# A nanobody against the strand face of an Osmerus gastrotropin-like protein

A surface built from β-strands poses an awkward chemical problem. It offers little depth in which to bury a side chain, and any polar group that a binder covers must be compensated for the water it loses. On this gastrotropin-like protein from Osmerus (the sequence may be one domain of it), the site was a largely hydrophobic stretch of strands and adjoining loops, interrupted by a few polar residues. All structures and binding outcomes described here were computed, and none was measured.

Target sequence: MFKGTYEVESVEKRDEFWEALGSGKPETMEKVTELSQTGMEITWTRPEGPRNWTNKFTIGKECELTTRRGLIFKAIPAYMMGTLIVQFPAFLFTAQIVEGKLIETYTVPGEKGVTMKKVSIQI

Starting nanobody (VHH): QVQLQESGGGLVQAGGSLRLSCAVSGIDTHRFSIYWYRQAPGKQRELVAIILGGGITMYADSAKGRFTISRDNTKNTVYLQMDNLKPEDTAVYYCNALVGFAAYWGQGTQVTVSS

Structure prediction before any mutation:
């Protein structure tokens, strides 16, 4: 169940991830992630300074999502073995809730690929 | 352009096995996740198995222990090995990839399991 407000505890390979994407690293660190879930519908909100990066989607259904920069893409979010999986245009996103912690991974594929791991504690 | 083509479906008795293939062109399967879905008559399409771009595999509860997803990089093909088949596994099976800003689907292959 992806519900609650989570505050960042740690991030592994943040700089490497943004470098691998080839885009500018955000100046401010993401501090809080806000999640709500009703049935198979999830709202995932990431603060981006003065604005939020919000995606609302339904597990198992084709949905229109947005990238951090606002580009629209199609995804079919999946949930298997306790893991939420969403394929973004430039990286693979996964998320789990383990003992009250939100664990997110963002993986750029390939030989020069990298996985950023973000661990957040429910507050 | 990205294309996916399923094959290997057919009629099999309960307890039998089939191996489905998803031949992929236009992308390297080891860089992208490949999904197997199925759809039985009158039911919603359901996710059965995933192989992630890094090779991690995941399965629905209905498939766990009986189905195995795998990849042959030399043929750019993803397989779904289905063992101990049951009549409730009867469905059209589809492979799917999400690449860039679009979803790509194969045409489907029919699997029919008789009692």
């Amino acid at each position: 169940m992806f519900k609650g407000t989570y505050e960042v505890e740690s991030v592994e390979k943040r700089d490497e991830f943004w470098e691998a994407l080839g885009s500018g690293k955000p100046e401010t660190m993401e501090k809080v992630t806000e999640l709500s879930q009703t049935g198979m519908e999830i709202t995932w909100t990431r603060p981006e300074g003065p604005r939020n990066w919000t995606n609302k989607f339904t597990i198992g259904k084709e949905c229109e999502l947005t990238t951090r920069r606002g580009l629209i893409f199609k995804a079919i979010p999946a949930y298997m073995m306790g893991t939420l999986i969403v394929q973004f245009p430039a990286f693979l996103f996964t998320a789990q809730i383990v003992e009250g912690k939100l664990i997110e991974t963002y993986t750029v594929p390939g030989e020069k690929g990298v996985t950023m791991k973000k661990v957040s504690i429910q507050i | 352009q990205v294309q996916l083509q399923e094959s290997g479906g057919g009629l099999v008795q309960a307890g039998g096995s089939l191996r489905l293939s998803c031949a992929v062109s236009g992308i390297d399967t080891h860089r992208f996740s490949i999904y197997w879905y199925r759809q039985a008559p009158g039911k919603q399409r359901e996710l059965v198995a995933i192989i992630l771009g890094g090779g991690i595999t995941m399965y629905a509860d209905s498939a766990k222990g009986r189905f195995t997803i795998s990849r042959d990089n030399t043929k750019n093909t993803v397989y779904l090995q289905m063992d101990n088949l049951k009549p409730e596994d009867t469905a059209v099976y589809y492979c799917n990839a999400l690449v860039g800003f679009a979803a790509y689907w194969g045409q489907g292959t029919q699997v029919t399991v008789s009692s």

Residues are numbered sequentially along each chain, without an antibody numbering scheme. Each mutant was made from the best design so far, called the parent, and compared with it.

In the starting model, the nanobody's Leu47, Ile50, Leu52 and Met58 covered a patch running from target Ala78 to Leu92. From CDR3, Leu98 lay against target Ala75, Ile76 and Gln87, and Phe101 against target Leu71, Phe73 and Pro89. Framework Trp105 also met target Ile76, while Arg31 in CDR1 reached target Gly110.

## 1. R31D

R31D came out far ahead in the prediction. Arg31 had simply rested against target Gly110, whereas Asp31 made a hydrogen bond to that residue's backbone. A short carboxylate is well suited to accepting a bond from a loop amide, which probably accounted for the gain, even though the nanobody's Leu98 lost contact with target Ala75. This mutant became the parent.

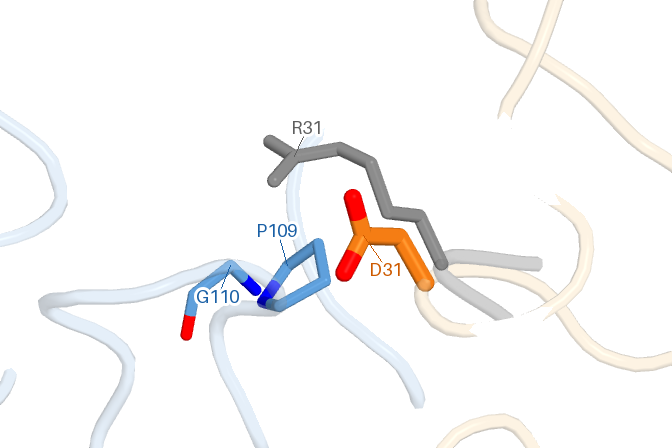
R31D beside target Pro109 and Gly110, with the old side chain in gray, the new one in orange and target residues in blue. Each close-up shows one of several predicted models, with close polar atoms joined by dashes; the description keeps to bonds found in a majority of the models.

## 2. L52R and Y59I

With L52R and Y59I together in CDR2, predicted affinity fell sharply. Leu52 had sat against target Ile85 and Leu92, while Tyr59 only grazed target Met80 and Met81. The mutant could not be placed reliably on the target. A charged guanidinium between two aliphatic side chains was the likelier culprit, but the changes were not separated, and both were dropped.

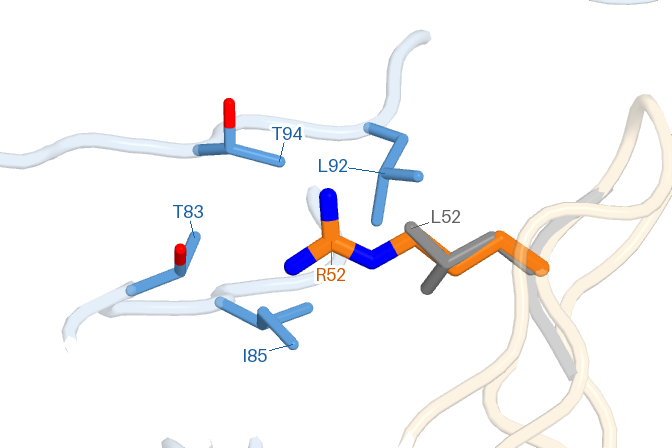
L52R near target Thr83, Ile85, Leu92 and Thr94, with the mutant laid onto the parent's pose.

## 3. S33H

S33H, in CDR1, made a much poorer predicted binder. Ser33 had only brushed target Gln87 and Leu92, and with histidine there the model found no convincing binding arrangement. Light contact need not mean spare room: an imidazole ring may have been too large for the space that the serine occupied.

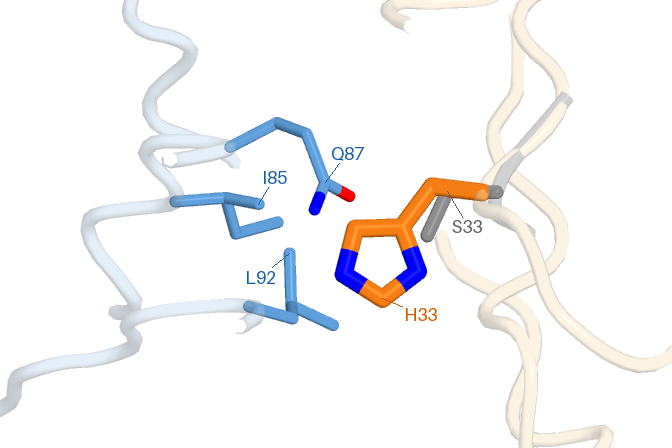
S33H near target Ile85, Gln87 and Leu92, with the mutant superimposed on the parent's pose.

## 4. D31L

D31L came out behind in the prediction. Leucine leaned against target Pro109, but its side chain could not replace the aspartate's hydrogen bond to target Gly110. A main-chain hydrogen bond between the nanobody's Phe101 and target Lys74 disappeared as well. The new hydrophobic contact apparently did not pay for the polar ones lost, and Asp31 stayed.

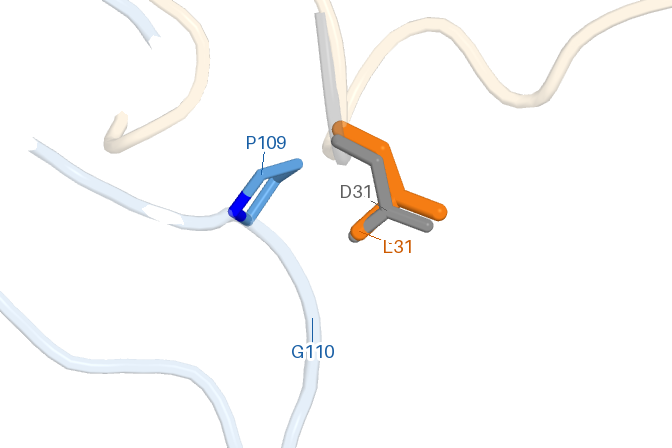
D31L beside target Pro109 and Gly110.

## 5. M58I

Predicted affinity dropped steeply with M58I. Met58, in CDR2, had spread across target Met80, Met81, Thr83 and Ile85, and the isoleucine mutant had no dependable pose. Both residues are hydrophobic, so shape probably mattered. Methionine is long and flexible enough to follow an uneven surface, while isoleucine is shorter and branches next to the backbone.

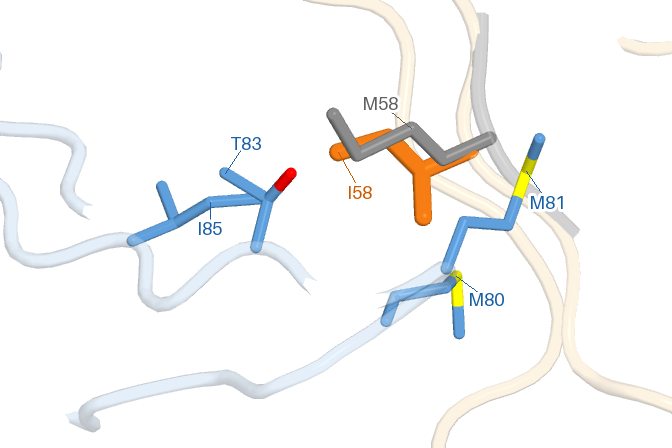
M58I near target Met80, Met81, Thr83 and Ile85, with the mutant laid onto the parent's pose.

## 6. F101A

F101A left the design far behind its parent in the prediction. Ala101 kept the main-chain hydrogen bond to target Lys74 and still touched target Phe73, but it no longer reached target Leu71 or Pro89. The backbone pairing alone thus seemed insufficient, and this CDR3 position appeared to need enough side chain to cover the hydrophobic patch.

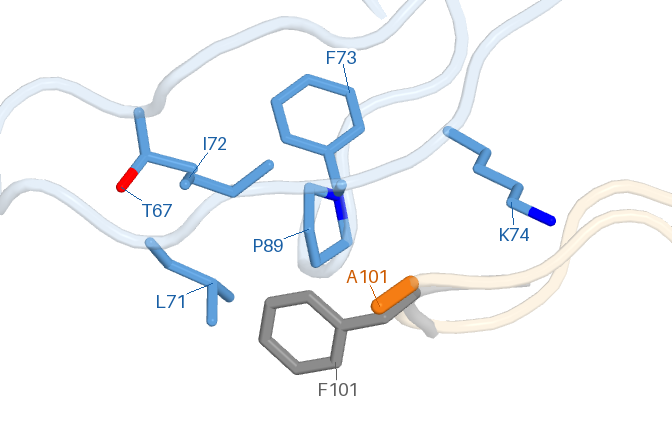
F101A among target Leu71, Ile72, Phe73, Lys74 and Pro89.

## 7. Y35N

The Y35N mutant was a far weaker predicted binder. Tyr35, at the end of CDR1, had made only glancing contact with target Ala78, Ile85 and Gln87, yet with asparagine the complex could not be modelled with confidence. Those light contacts hardly explained so large a loss. The ring may have filled space at the interface or supported neighbouring nanobody side chains.

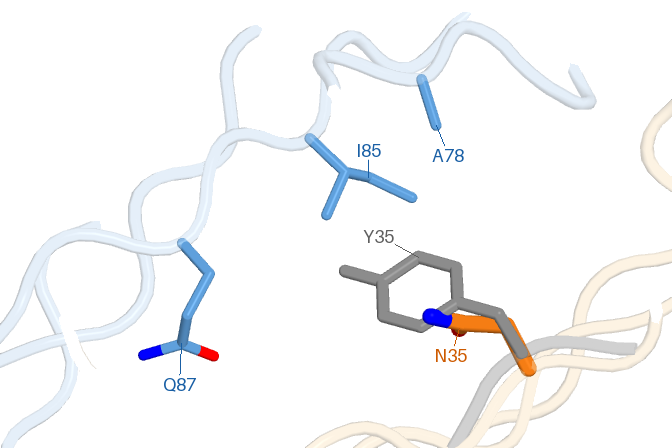
Y35N near target Ala78, Ile85 and Gln87, with the mutant overlaid on the parent's pose.

## 8. M58E

M58E also lowered predicted affinity greatly. No reliable pose remained once Met58 was gone from target Met80, Met81, Thr83 and Ile85. Glutamate is nearly as long as methionine, but it would bring a charge onto a mostly nonpolar patch. Taken with M58I, this suggested that the position needed both flexible reach and hydrophobic character.

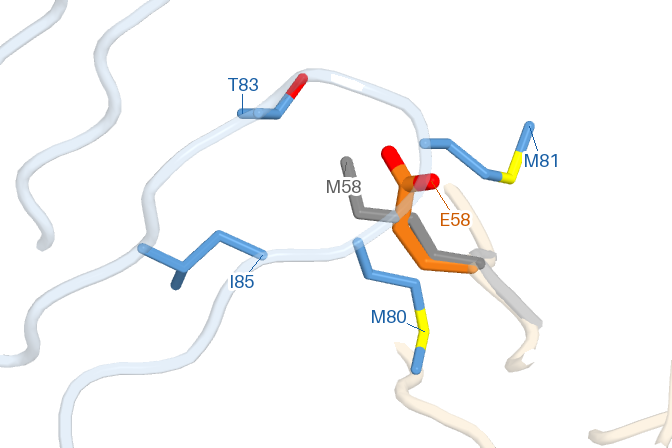
M58E near target Met80, Met81, Thr83 and Ile85, with the mutant laid onto the parent's pose.

## 9. S33A

S33A gave a poorer predicted binder, although the loss was smaller than with histidine. Ala33 still skimmed target Gln87 but no longer touched target Leu92, and the main-chain bond from the nanobody's Phe101 to target Lys74 was lost. Since alanine could hardly have crowded the site, serine's hydroxyl may have helped to set the local geometry.

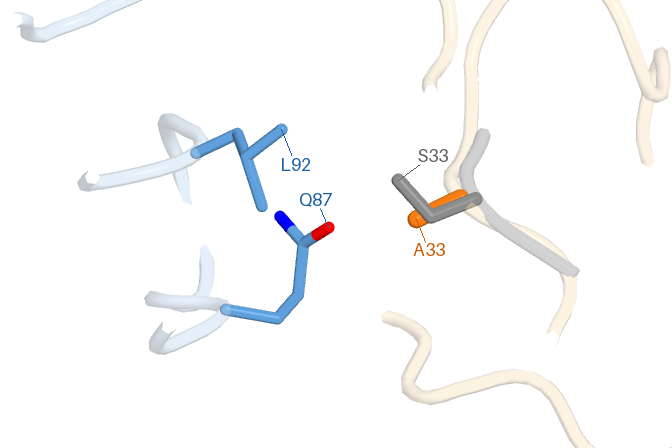
S33A beside target Gln87 and Leu92.

## 10. L52V

With L52V, the design fell far behind in the prediction. Leu52's contacts with target Ile85 and Leu92 gave way to an uncertain pose. Valine is one carbon shorter and β-branched, so it may have failed to reach them. This time position 52 was changed alone, showing that even a conservative change there could be costly.

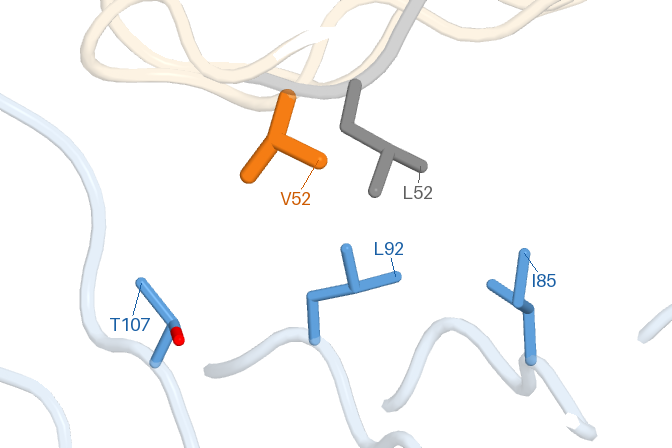
L52V near target Ile85, Leu92 and Thr107.

## 11. F101L

F101L raised predicted affinity. Leu101 met the same target residues as the phenylalanine had, Leu71, Phe73 and Pro89, and preserved the main-chain bond to target Lys74. The contacts therefore did not explain the gain, though leucine may have fitted more easily than a rigid ring while supplying the bulk that alanine lacked. This mutant, carrying R31D and F101L, became the parent.

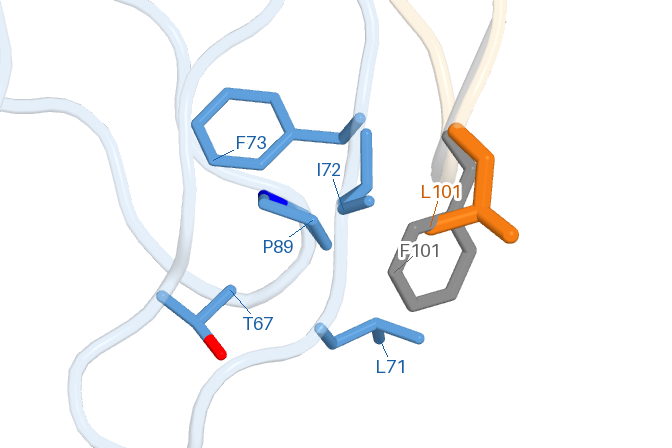
F101L among target Leu71, Ile72, Phe73 and Pro89.

## 12. F32E

F32E came out a long way behind in the prediction. Neither Phe32 nor Glu32 made persistent contact with the target, so the interface offered no direct explanation. The aromatic ring may have helped to shape CDR1, and with it the placement of the neighbouring Asp31 and Ser33.

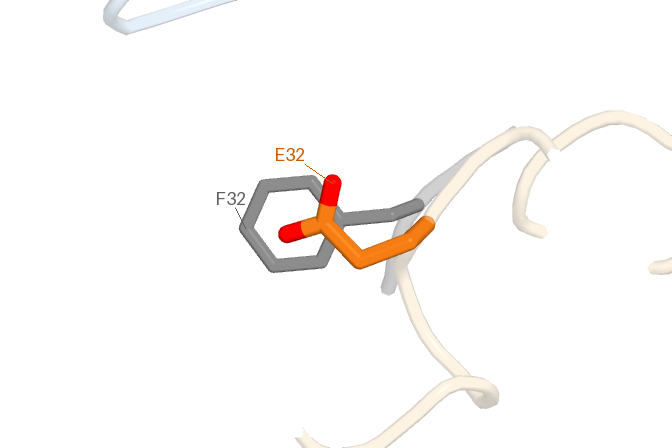
F32E, with no target residue close enough to be drawn.

## 13. S33H

S33H, now made on the parent containing Leu101, again caused a large fall in predicted affinity. Serine's light contact with target Gln87 and Leu92 was replaced by no trustworthy pose. The change in CDR3 had evidently done nothing to accommodate a ring here.

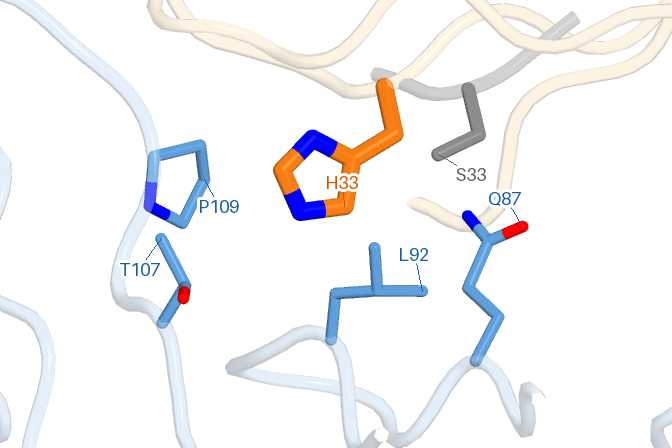
S33H near target Gln87, Leu92, Thr107 and Pro109.

## 14. S33H and G53S

Combining S33H with G53S produced a much poorer predicted binder. Gly53, in CDR2, had no lasting target contact, Ser33 lay at the edge of target Gln87 and Leu92, and the double mutant could not be placed with confidence. Histidine alone had been enough for such a loss, so little could be concluded about Ser53.

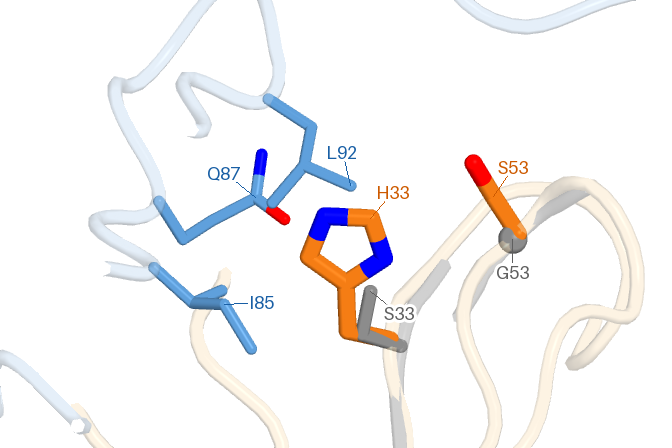
The S33H and G53S mutant laid onto the parent's pose, near target Ile85, Gln87 and Leu92.

## 15. H30R and S33H

Predicted affinity fell heavily when H30R accompanied S33H. His30, in CDR1, had not steadily engaged the target, and again no well-defined complex emerged. Arginine did not offset the presumed crowding beside target Gln87 and Leu92, and its own effect remained unknown.

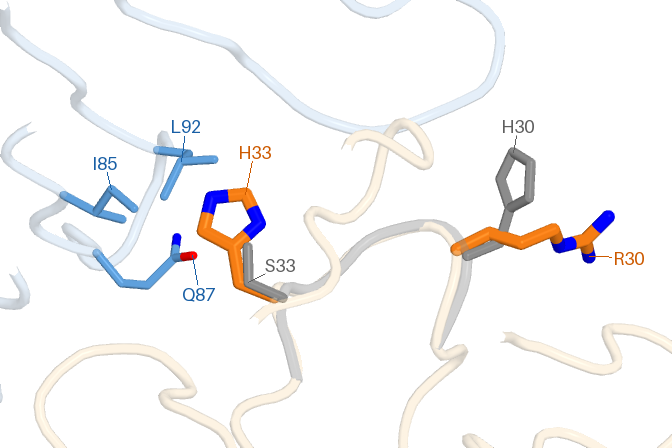
The H30R and S33H mutant superimposed on the parent's pose, near target Ile85, Gln87 and Leu92.

## 16. G54S and L98N

G54S with L98N came out ahead in the prediction. Position 54, in CDR2, made no steady target contact as either glycine or serine. Leu98 had lain against target Ala75, Ile76 and Gln87. Asn98 kept the contacts with Ala75 and Gln87 and formed a hydrogen bond to the backbone of Ile76. Elsewhere, the nanobody's Tyr35 settled against target Ala78 and its Ala103 against target Ile76, while its Leu52 lost contact with target Ile85.

Asparagine is close to leucine in size, and its amide can satisfy an exposed backbone group along a strand. That was a plausible source of the gain, but neither change was tested alone. Both were carried forward in the new parent.

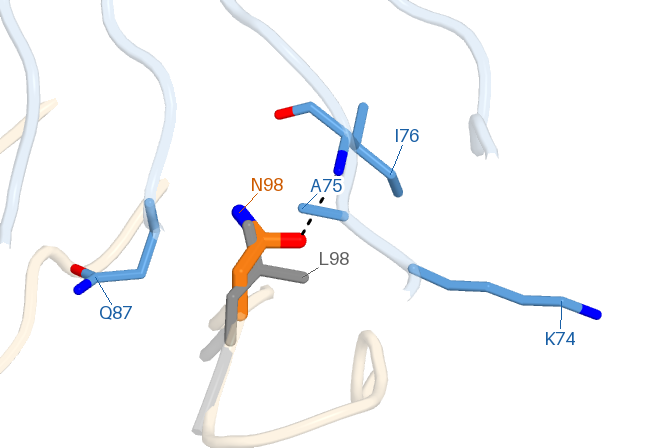
L98N beside target Lys74, Ala75, Ile76 and Gln87.

## 17. D31E and G100N

The pair D31E and G100N was a far poorer predicted binder. Asp31 had touched target Pro109 and hydrogen-bonded to the backbone of target Gly110, whereas Glu31 merely rested against Gly110. In CDR3, Gly100 had grazed target Phe73 and Pro89, and Asn100 grazed only Pro89. Glutamate's extra methylene may have carried the carboxylate out of bonding position, though replacing a flexible glycine could also have strained CDR3.

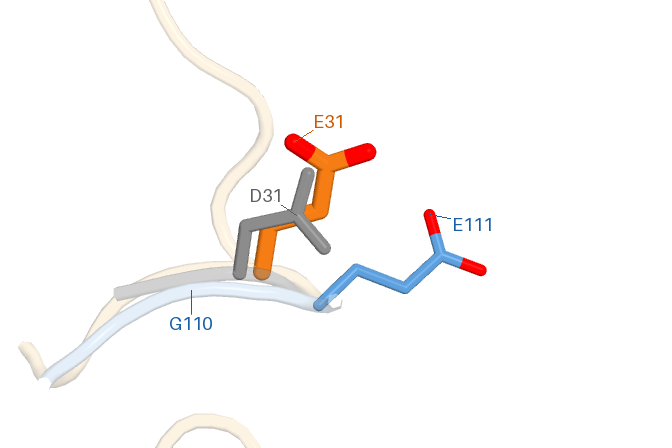
D31E near target Gly110 and Glu111, with the parent laid onto the mutant's pose.

## 18. S33H and G53S

S33H and G53S, repeated on the parent containing Ser54 and Asn98, came out far behind in the prediction. As before, Ser33 had lightly touched target Gln87 and Leu92, Gly53 had no stable contact, and the mutant's pose was unresolved. Histidine at position 33 had now fared badly on every parent that received it.

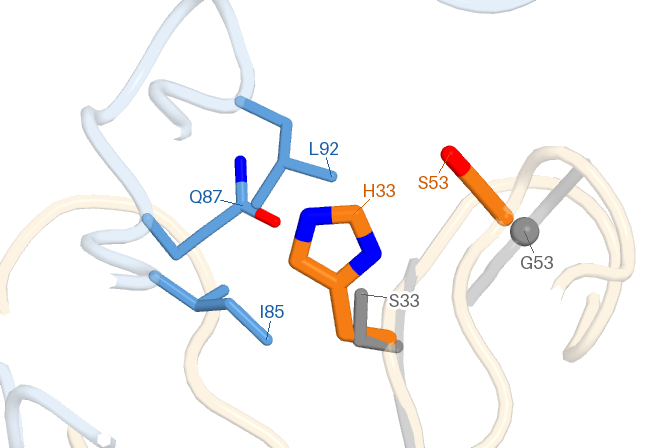
The S33H and G53S mutant overlaid on the parent's pose, near target Ile85, Gln87 and Leu92.

## The best design and what the target wants

The best design was mutant 16, carrying R31D, G54S, L98N and F101L. It was a far better predicted binder than the starting nanobody, and its interface was modelled with confidence.

Final nanobody: QVQLQESGGGLVQAGGSLRLSCAVSGIDTHDFSIYWYRQAPGKQRELVAIILGSGITMYADSAKGRFTISRDNTKNTVYLQMDNLKPEDTAVYYCNANVGLAAYWGQGTQVTVSS

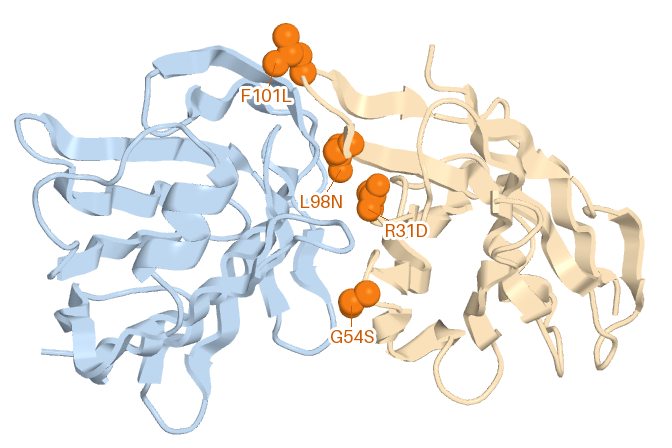
The whole final complex, with the target in pale blue, the nanobody in pale orange and the side chains that differ from the start as orange spheres.

The predictions favored closely fitted hydrophobic side chains across the strands. The nanobody's Met58 spanned target Met80, Met81, Thr83 and Ile85, with its Leu47 and Ile50 also against Met80, and its Leu52 reached target Leu92. At position 101, leucine was preferred to phenylalanine, and alanine appeared too small to cover target Leu71 and Phe73. The nanobody's Ala103 and Trp105 completed the cover over target Ile76.

Around this packing, the predictions favored hydrogen bonds to the target's backbone: Asp31 to target Gly110, the main chain of residue 101 to target Lys74, and Asn98 to target Ile76, although Asn98 was only tested together with Ser54. They also favored keeping a small serine at position 33 and the aromatic Phe32 and Tyr35, which in the final model lay against target Gln87 and Ala78, respectively.

The changes to avoid, as far as the predictions went, were β-branched replacements at 52 or 58, charge on the hydrophobic patch, histidine at 33, removal of the rings at 32 or 35, and side chains at 31 that gave up the backbone hydrogen bond.